User: What chemical problem does this site on the DUF6984 domain-containing protein from Gammaproteobacteria pose for a nanobody?

Expert: Its strands mix acidic side chains with aromatic and aliphatic ones, and the neighboring loops carry both charges. A binder has to cover the greasy patches while finding partners for any charged groups it buries.

User: Here are the sequences, numbered sequentially along each chain rather than by an antibody scheme.

Target: MHLLFILEFKHMKDLRSPSQTENAILNILASHEFPGNIEIKNQLNNCKVRTIDKDGSIEIKINADKKRANVKERIPVEAKLETDTYPIYFLLHVIDGYAVELEVYKADSSGYDHINKIENLSKLHVFA

Starting nanobody: QVQLVESGGGLVQPRGSLRLSCAASGFSSSAAKMSWYRQAPGKEREMVSTISRYGRRTNYSDSVKGRFTISRDNAKNTVYLHMNSLKPEDTAVYYCNALGYFDDPWGQGTQVTVSS

Here is the predicted structure of the unmutated complex.
């Protein structure tokens, strides 16, 4: 892969609408009670996303006309999904009152794109 | 060029301590979760510890829980493994890795030897 093409790939991935599963996870997180969650939920409506790692973490782009949320913590809410090995964590990042990333984290190297492999969202344990 | 360089290994007595460092270059370490793996002679490489992109979550293998601590300093582009209460069975080459990053880079490792 040519060096210039590699640099473009890293900086120019297409923004897209969130998948059905991504939307469901984001909505579950933003529906949990934490200071500022109502504004975050409104921000996430019709947002655009871009996958940024092999685990399925997504960068979030909020429409410019959405109101800033009064969120004090960078990660105001997260969810945990138990697996046979290490749990999968979904961490919602908020910077300057705007949702910016859903981080997907699993400790080992097993599996790619964990977010799209979830079959039962009722198993998520959400906490703030 | 994407690189990970481990350092801080050496020969240490049982119950001793060491701090390993993993310096990342060619990418921001905050772009990836970071892991320490180790490989003893004749054994497969095994996960020791992993830390999430911004340090919110950490995990440890059962064999090192309570003795090892992973941390990261994203301003210095560096990940650390603080090893306490070292045992001869901790003897291995220790590698850091940026799992989930496009190239999945590995360093050459740093040798830790705990005398028996």
């Amino acid at each position: 892969m040519h060096l210039l093409f590699i640099l473009e790939f890293k900086h120019m991935k297409d923004l897209r609408s969130p998948s059905q599963t991504e939307n469901a996870i984001l909505n579950i997180l933003a529906s949990h009670e934490f200071p500022g969650n109502i504004e975050i939920k409104n921000q996430l409506n019709n947002c655009k996303v871009r996958t940024i790692d092999k685990d399925g973490s997504i960068e979030i782009k909020i429409n410019a006309d959405k109101k800033r949320a009064n969120v004090k913590e960078r990660i105001p809410v997260e969810a945990k999904l138990e697996t046979d090995t290490y749990p999968i964590y979904f961490l919602l990042h908020v910077i300057d009152g705007y949702a910016v990333e859903l981080e997907v984290y699993k400790a080992d190297s097993s599996g790619y794109d964990h977010i799209n492999k979830i079959e039962n969202l009722s198993k998520l344990h959400v906490f703030a | 060029q994407v690189q990970l360089v481990e350092s801080g290994g050496g020969l240490v007595q049982p119950r001793g301590s060491l701090r390993l460092s993993c310096a990342a270059s060619g990418f921001s370490s905050s772009a990836a979760k970071m892991s320490w793996y180790r490989q003893a002679p004749g054994k497969e490489r095994e996960m020791v510890s992993t830390i999430s992109r911004y340090g919110r979550r950490t995990n440890y293998s059962d064999s090192v829980k309570g003795r090892f601590t992973i941390s990261r300093d994203n301003a210095k582009n560096t990940v650390y493994l603080h090893m306490n209460s070292l045992k001869p069975e901790d003897t291995a080459v220790y590698y850091c890795n940026a799992l989930g990053y496009f190239d999945d880079p590995w360093g050459q490792g740093t040798q830790v030897t705990v005398s028996s």

Each design mutates the baseline, meaning the best binder so far. What happens with R53G and D104S?

Expert: All structures and binding outcomes here are computed, not measured. This pair is expected to reduce affinity sharply. In the baseline, CDR2's R53 forms salt bridges with target D53 and E101, and CDR3's D104 forms one with target K54. Glycine and serine remove those charges, and no reliable pose emerges. Lost charge pairing is a plausible cause, though either mutation could dominate.

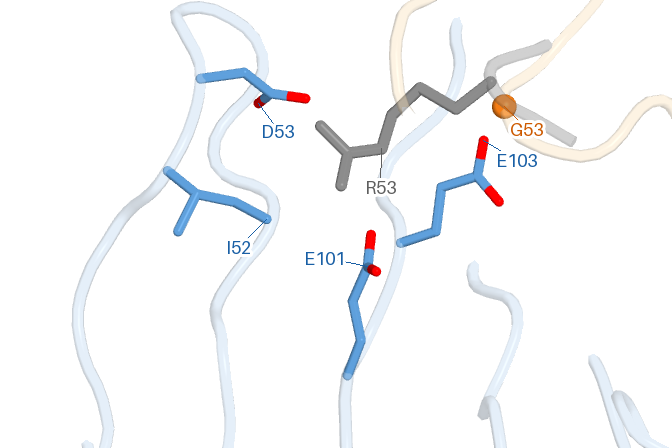
R53G near target I52, D53, E101 and E103, with the old side chain gray, the new one orange and target residues blue. Each close-up shows one of several predicted models, with close polar atoms joined by dashes; the text follows the consensus of the predictions, so the two can differ.

User: What about R56L with Y101L?

Expert: Computed binding goes down. CDR2's R56 lies against target I75 and L91 and pairs with target E78, whereas leucine keeps only I75. In CDR3, Y101 merely grazes target K54, and its replacement makes a backbone hydrogen bond there. That gain may be too little to offset the reduced coverage at binder position 56.

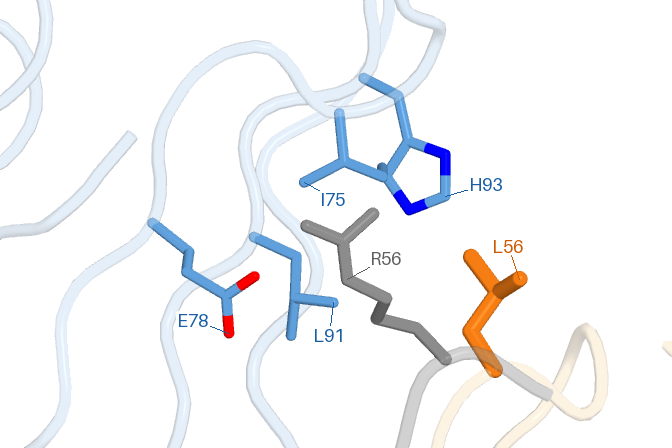
R56L with target I75, E78, L91 and H93.

User: And K33E with D104Y?

Expert: A large drop in affinity is predicted, with no dependable pose. CDR1's K33 normally pairs with target D55, rests on target Y105 and hydrogen-bonds to the target K106 backbone. Glutamate would put a negative charge beside an aspartate, while tyrosine cannot replace binder D104's salt bridge to target K54. Both could contribute.

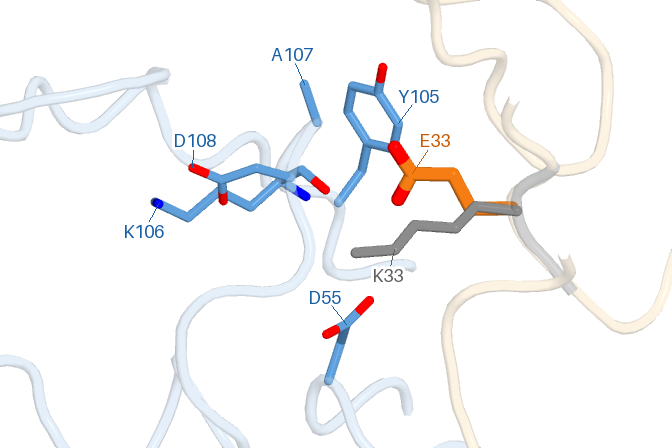
K33E laid onto the baseline pose, with target D55, Y105, K106, A107 and D108.

User: How do R56W and F102D fare?

Expert: Computed binding stays about level, so the baseline stands. Tryptophan gives up the salt bridge to target E78 but lies against target R74 and I75. CDR3's F102 loses its backbone hydrogen bond to target K54 on becoming aspartate, and neighboring Y101 picks one up. The salt bridge from binder R56 thus seems dispensable here, perhaps because a broad ring compensates.

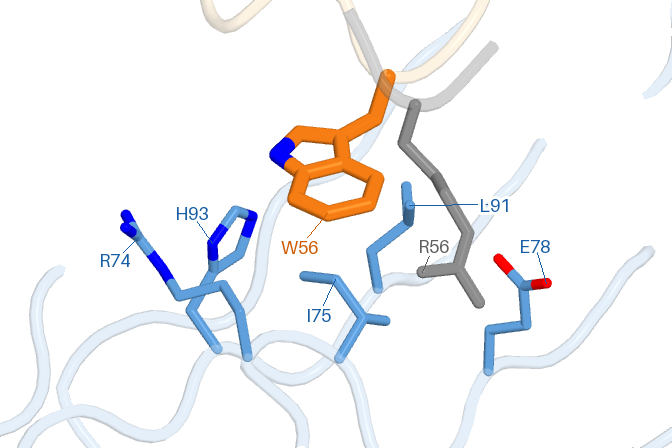
R56W with target R74, I75, E78, L91 and H93.

User: What do I51L and G100L do?

Expert: They are expected to reduce affinity. CDR2's I51 only brushes target Y105, and leucine makes no lasting contact. CDR3's G100 shares a backbone hydrogen bond with target K54; with leucine there, the pose shifts and the bond goes to target K61 instead. Glycine may allow a loop shape that larger residues disfavor.

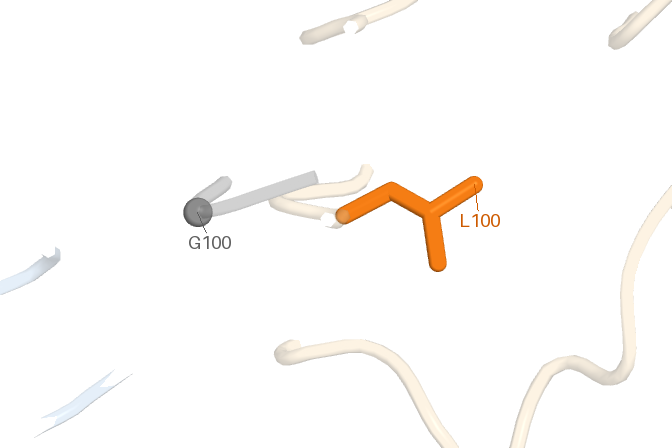
G100L with the old binder laid onto the new pose and no target residue near enough to draw.

User: Suppose the mutations are R56N and G100S.

Expert: Computed binding falls steeply, and the nanobody has no trustworthy placement. Asparagine lacks the reach and charge that binder R56 brings to target I75, L91 and E78. Serine adds a side chain where binder G100 meets the target K54 backbone. Their effects cannot be separated.

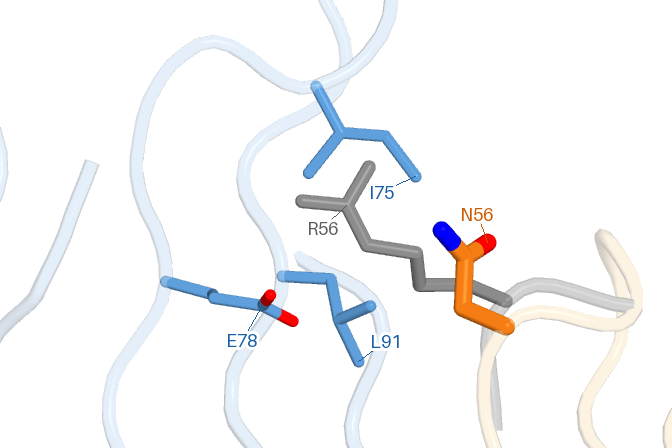
R56N with target I75, E78 and L91.

User: What comes of R57Y and L99N?

Expert: They are expected to enhance affinity, and both enter the baseline. CDR2's R57 pairs with target E78 and contacts target Y89, Y105 and F127. Tyrosine hydrogen-bonds to E78, keeps Y89 and Y105, and trades F127 for L91. A ring tipped with a hydroxyl plausibly suits this greasy patch with an acid at its edge. CDR3's position 99 skims target S109 before and after, with asparagine also grazing target K54. The contacts point to the tyrosine, but it is not tested alone.

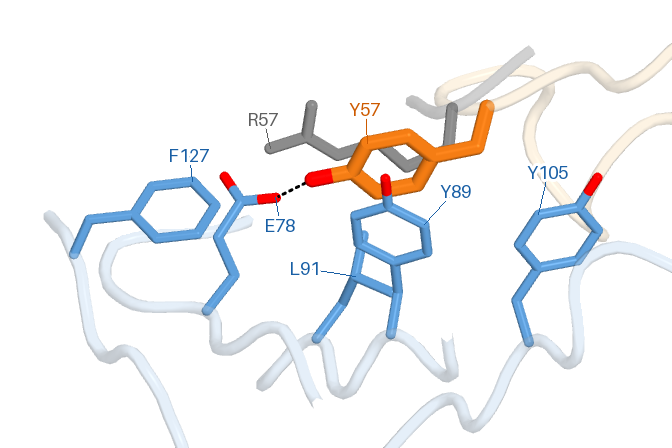
R57Y with target E78, Y89, L91, Y105 and F127.

User: What if N99L restores the leucine, alongside F102Y?

Expert: Predicted affinity is essentially unchanged, and neither mutation is kept. Leucine settles against target S109, which asparagine only skims. Binder F102 contacts target M12, I52, D53 and K54 in this baseline, while tyrosine just grazes K54. Either these CDR3 changes offset each other or those contacts contribute little.

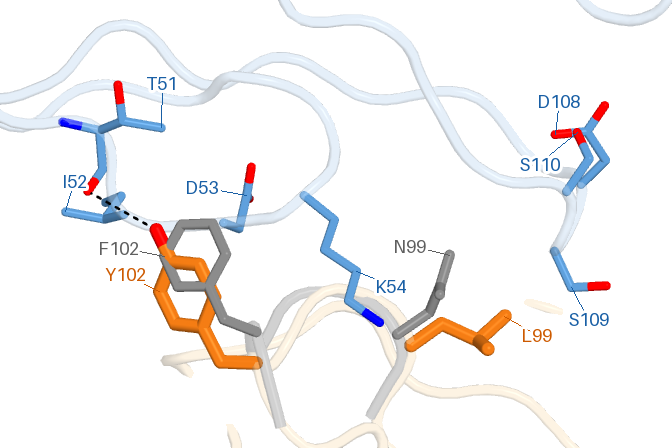
F102Y and N99L with target T51, I52, D53, K54, D108, S109 and S110.

User: How about S52F with R56L?

Expert: Computed binding goes down heavily, leaving no credible pose. CDR2's small S52 sits against target Y105, where phenylalanine may not fit. Leucine also removes binder R56's charge opposite target E78. R56L retains a pose in its earlier pairing, which casts suspicion on the phenylalanine, although the baseline differs.

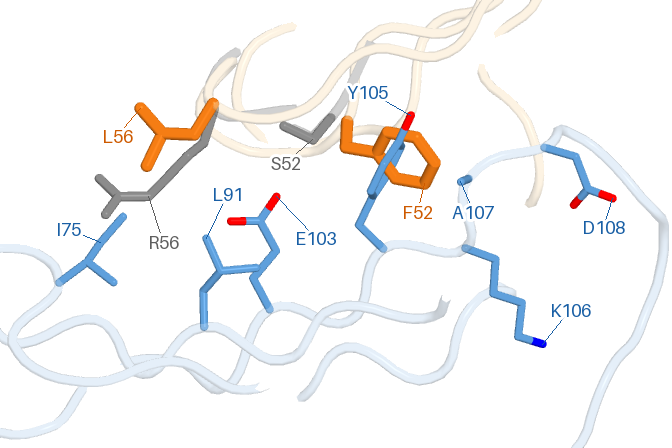
S52F and R56L laid onto the baseline pose, with target I75, L91, E103, Y105, K106, A107 and D108.

User: And Y54K with Y57M?

Expert: These are expected to reduce affinity greatly, and the pose becomes uncertain. CDR2's Y54 covers target H93, E101 and E103 and hydrogen-bonds to that E101. Binder Y57 similarly combines ring packing with a hydrogen bond to target E78. Flexible side chains probably reproduce these fits poorly, even though lysine's charge looks suitable for nearby acids.

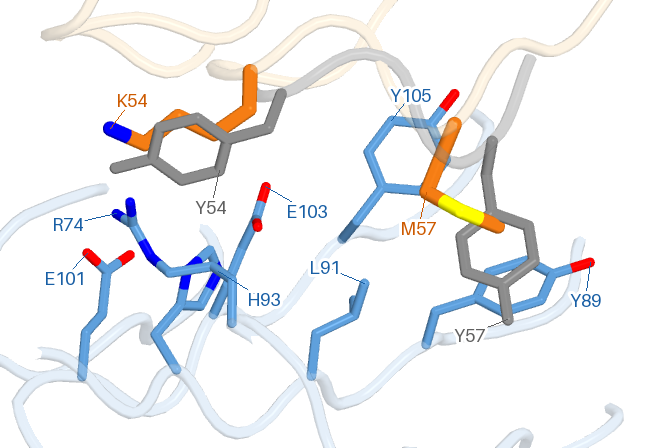
Y57M and Y54K with target R74, Y89, L91, H93, E101, E103 and Y105.

User: What is the result of S52T and D104G?

Expert: Predicted affinity decreases. Threonine touches target Y105 just as serine does. Glycine loses binder D104's salt bridge to target K54, although binder D103 takes over that partner. The substitute pairing may be poorer, or threonine's extra methyl may be awkward; the contacts do not settle it.

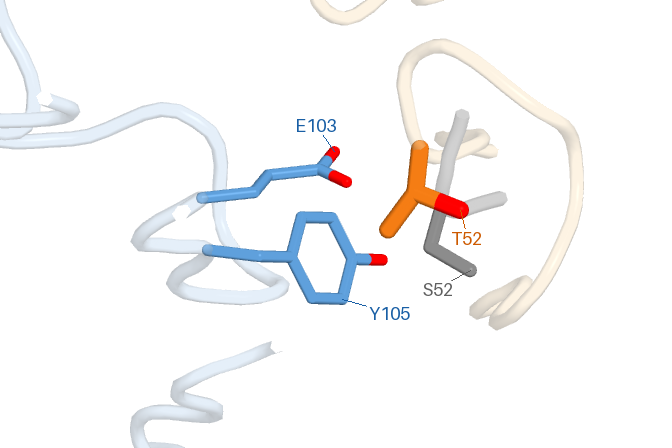
S52T with target E103 and Y105.

User: What about S52D and N99T?

Expert: Computed binding goes down. Aspartate preserves serine's contact with target Y105 but places its negative charge close to target E103. Threonine, like binder N99, only brushes target K54 and S109. Repulsion between the acids is the likeliest explanation.

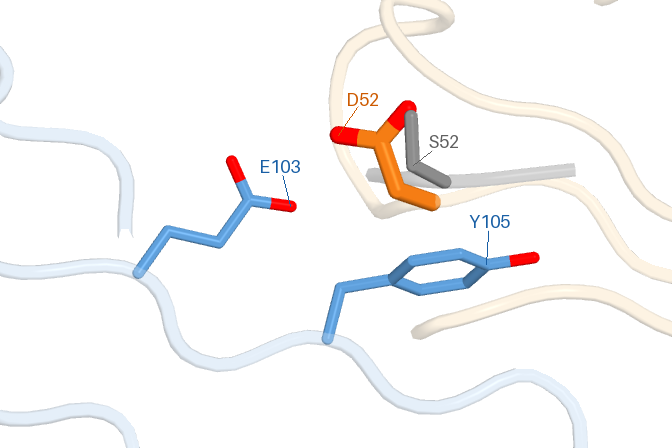
S52D with target E103 and Y105.

User: How does T50H with N99Y compare?

Expert: The pair is expected to reduce affinity. CDR2's T50 hydrogen-bonds to target Y105, while histidine contacts target A107 and D108 instead, and binder N59 loses its bond to the A107 backbone. Tyrosine at binder position 99 reaches target S109 and G111, hydrogen-bonding to the latter's backbone. Those additions apparently fail to make up for the disturbed CDR2 hydrogen bonds.

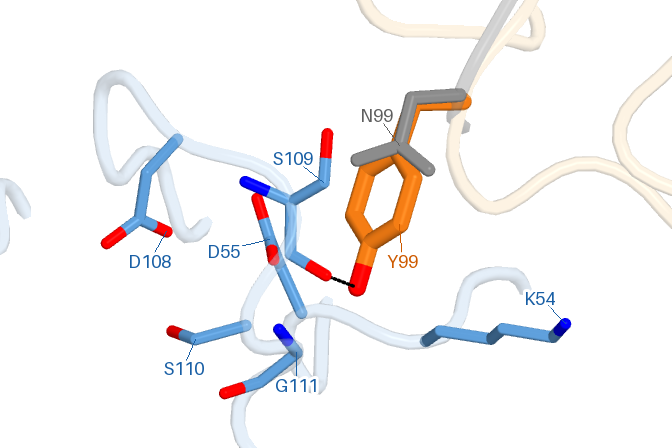
N99Y with target K54, D55, D108, S109, S110 and G111.

User: What happens with K33H and Y54L?

Expert: Computed binding drops a long way. Histidine hydrogen-bonds to target D55 and E103 but lacks binder K33's salt bridge to D55 and its bonds to the target K106 and D108 backbones. Leucine contacts target R74 and H93, losing binder Y54's hold on target E101 and E103. Mostly neutral histidine and nonpolar leucine both seem poorer partners for this acidic surface.

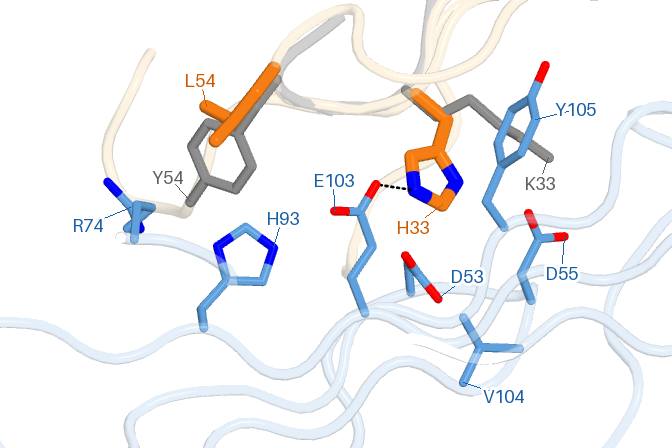
K33H and Y54L with target D53, D55, R74, H93, E103, V104 and Y105.

User: And A31R with Y101E?

Expert: Computed binding goes up, and both mutations join the baseline. CDR1's position 31 has no persistent target contact as either alanine or arginine. Binder Y101 only grazes target I52 and K54, whereas glutamate forms a salt bridge with target R50, rests against I52 and shares a backbone hydrogen bond with it. That new anchor probably explains the gain, though an indirect effect of A31R remains possible.

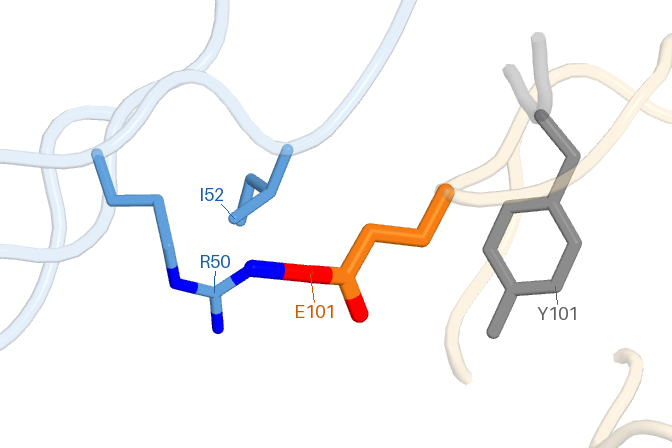
Y101E with target R50 and I52.

User: What do K33H and G100N do together?

Expert: They are expected to reduce affinity severely. Histidine again replaces lysine's salt bridge to target D55 and its backbone links with hydrogen bonds to target D55 and E103. Asparagine, like binder G100, only skims target I52, D53 and K54, but binder E101 loses its pairing with target R50. Both K33H designs fare very poorly, suggesting that lysine matters, though each carries another mutation.

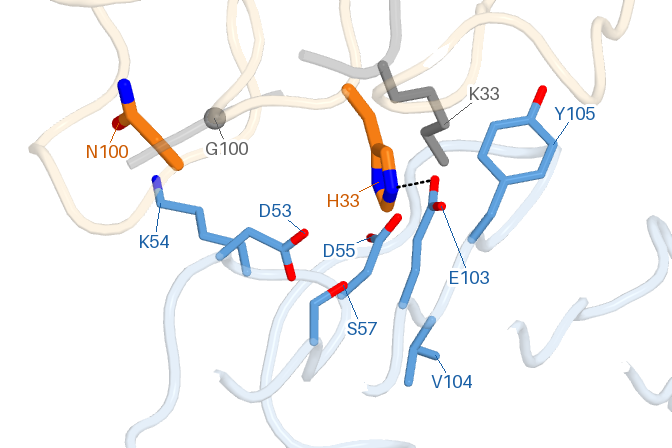
K33H and G100N with target D53, K54, D55, S57, E103, V104 and Y105.

User: What about G100L with D103E?

Expert: Predicted affinity goes down. In CDR3, leucine grazes only target K54, as does the glutamate replacing D103, which has no stable contact. More tellingly, binder E101 loses both its salt bridge to target R50 and its backbone bond to target I52. Glycine may help the loop position its neighbor.

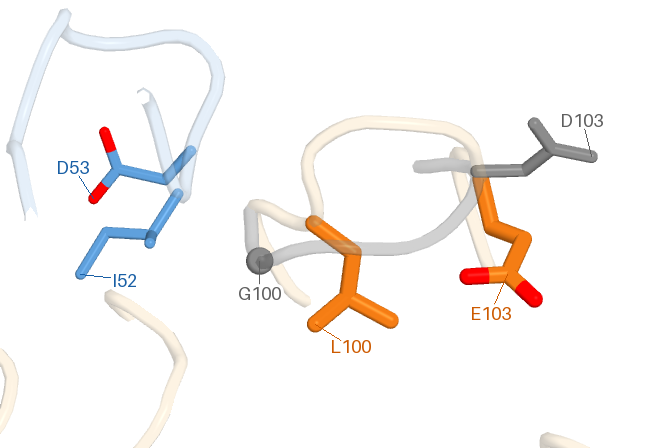
G100L and D103E with target I52 and D53.

User: How do S35N and N99H turn out?

Expert: Computed binding declines. CDR1's S35 brushes target S109, and asparagine meets it more fully. In this baseline, however, binder N99 hydrogen-bonds to target D55 and the target K54 backbone, while histidine only skims target D53, D55 and S109. Losing those bonds may outweigh the added packing.

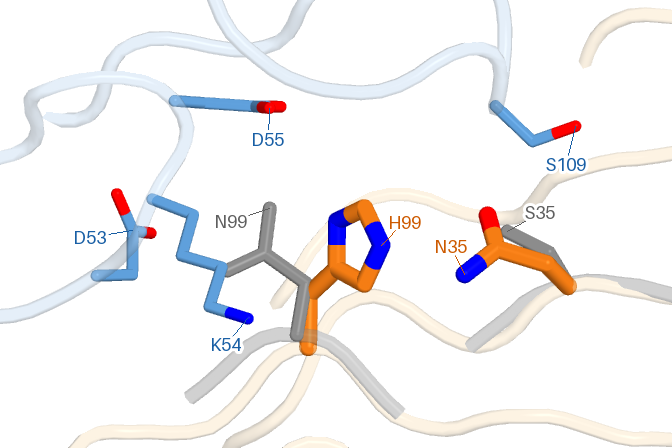
N99H and S35N with target D53, K54, D55 and S109.

User: Which design is best overall?

Expert: The one carrying A31R, R57Y, L99N and Y101E. It is expected to bind more tightly than the starting nanobody, and its interface is modelled with confidence.

Final nanobody: QVQLVESGGGLVQPRGSLRLSCAASGFSSSRAKMSWYRQAPGKEREMVSTISRYGRYTNYSDSVKGRFTISRDNAKNTVYLHMNSLKPEDTAVYYCNANGEFDDPWGQGTQVTVSS

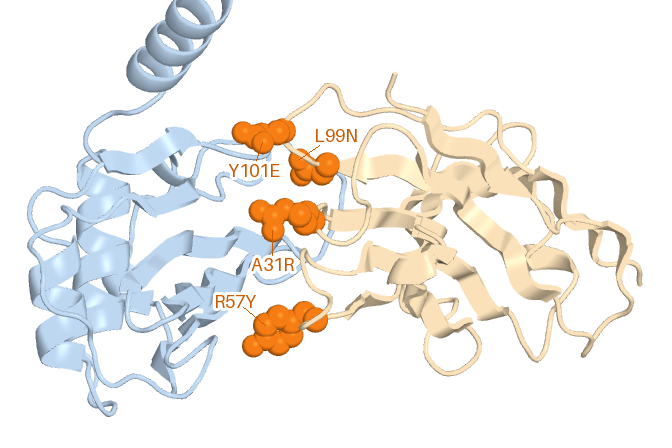
The whole final complex, with the target pale blue, the binder pale orange and side chains that differ from the start as orange spheres.

User: So what does this target want from a binder?

Expert: Bearing in mind that the mutations come in pairs, the predictions favor positive charges facing the target's acids: binder K33 at target D55, and binder R53 at target D53 and E101. They favor tyrosines where packing and hydrogen bonding are needed together, with binder Y54 at target H93 and E101, and Y57 at target E78, Y89, L91 and Y105. Binder position 56 appears to need a large side chain over target I75, either arginine or, in one pairing, tryptophan. Small, polar T50 and S52 suit target Y105.

In CDR3, they favor acids facing the target's bases, binder E101 at target R50 and binder D104 at target K54, with glycine kept at position 100. Asparagine at binder position 99 supplies hydrogen bonds in the final model, though leucine is tolerated in an earlier pairing. The predictions argue against bulk at binder positions 50, 52 and 100, acids at 33 or 52, and giving up the charges at 33, 53 and 104 or the rings at 54 and 57.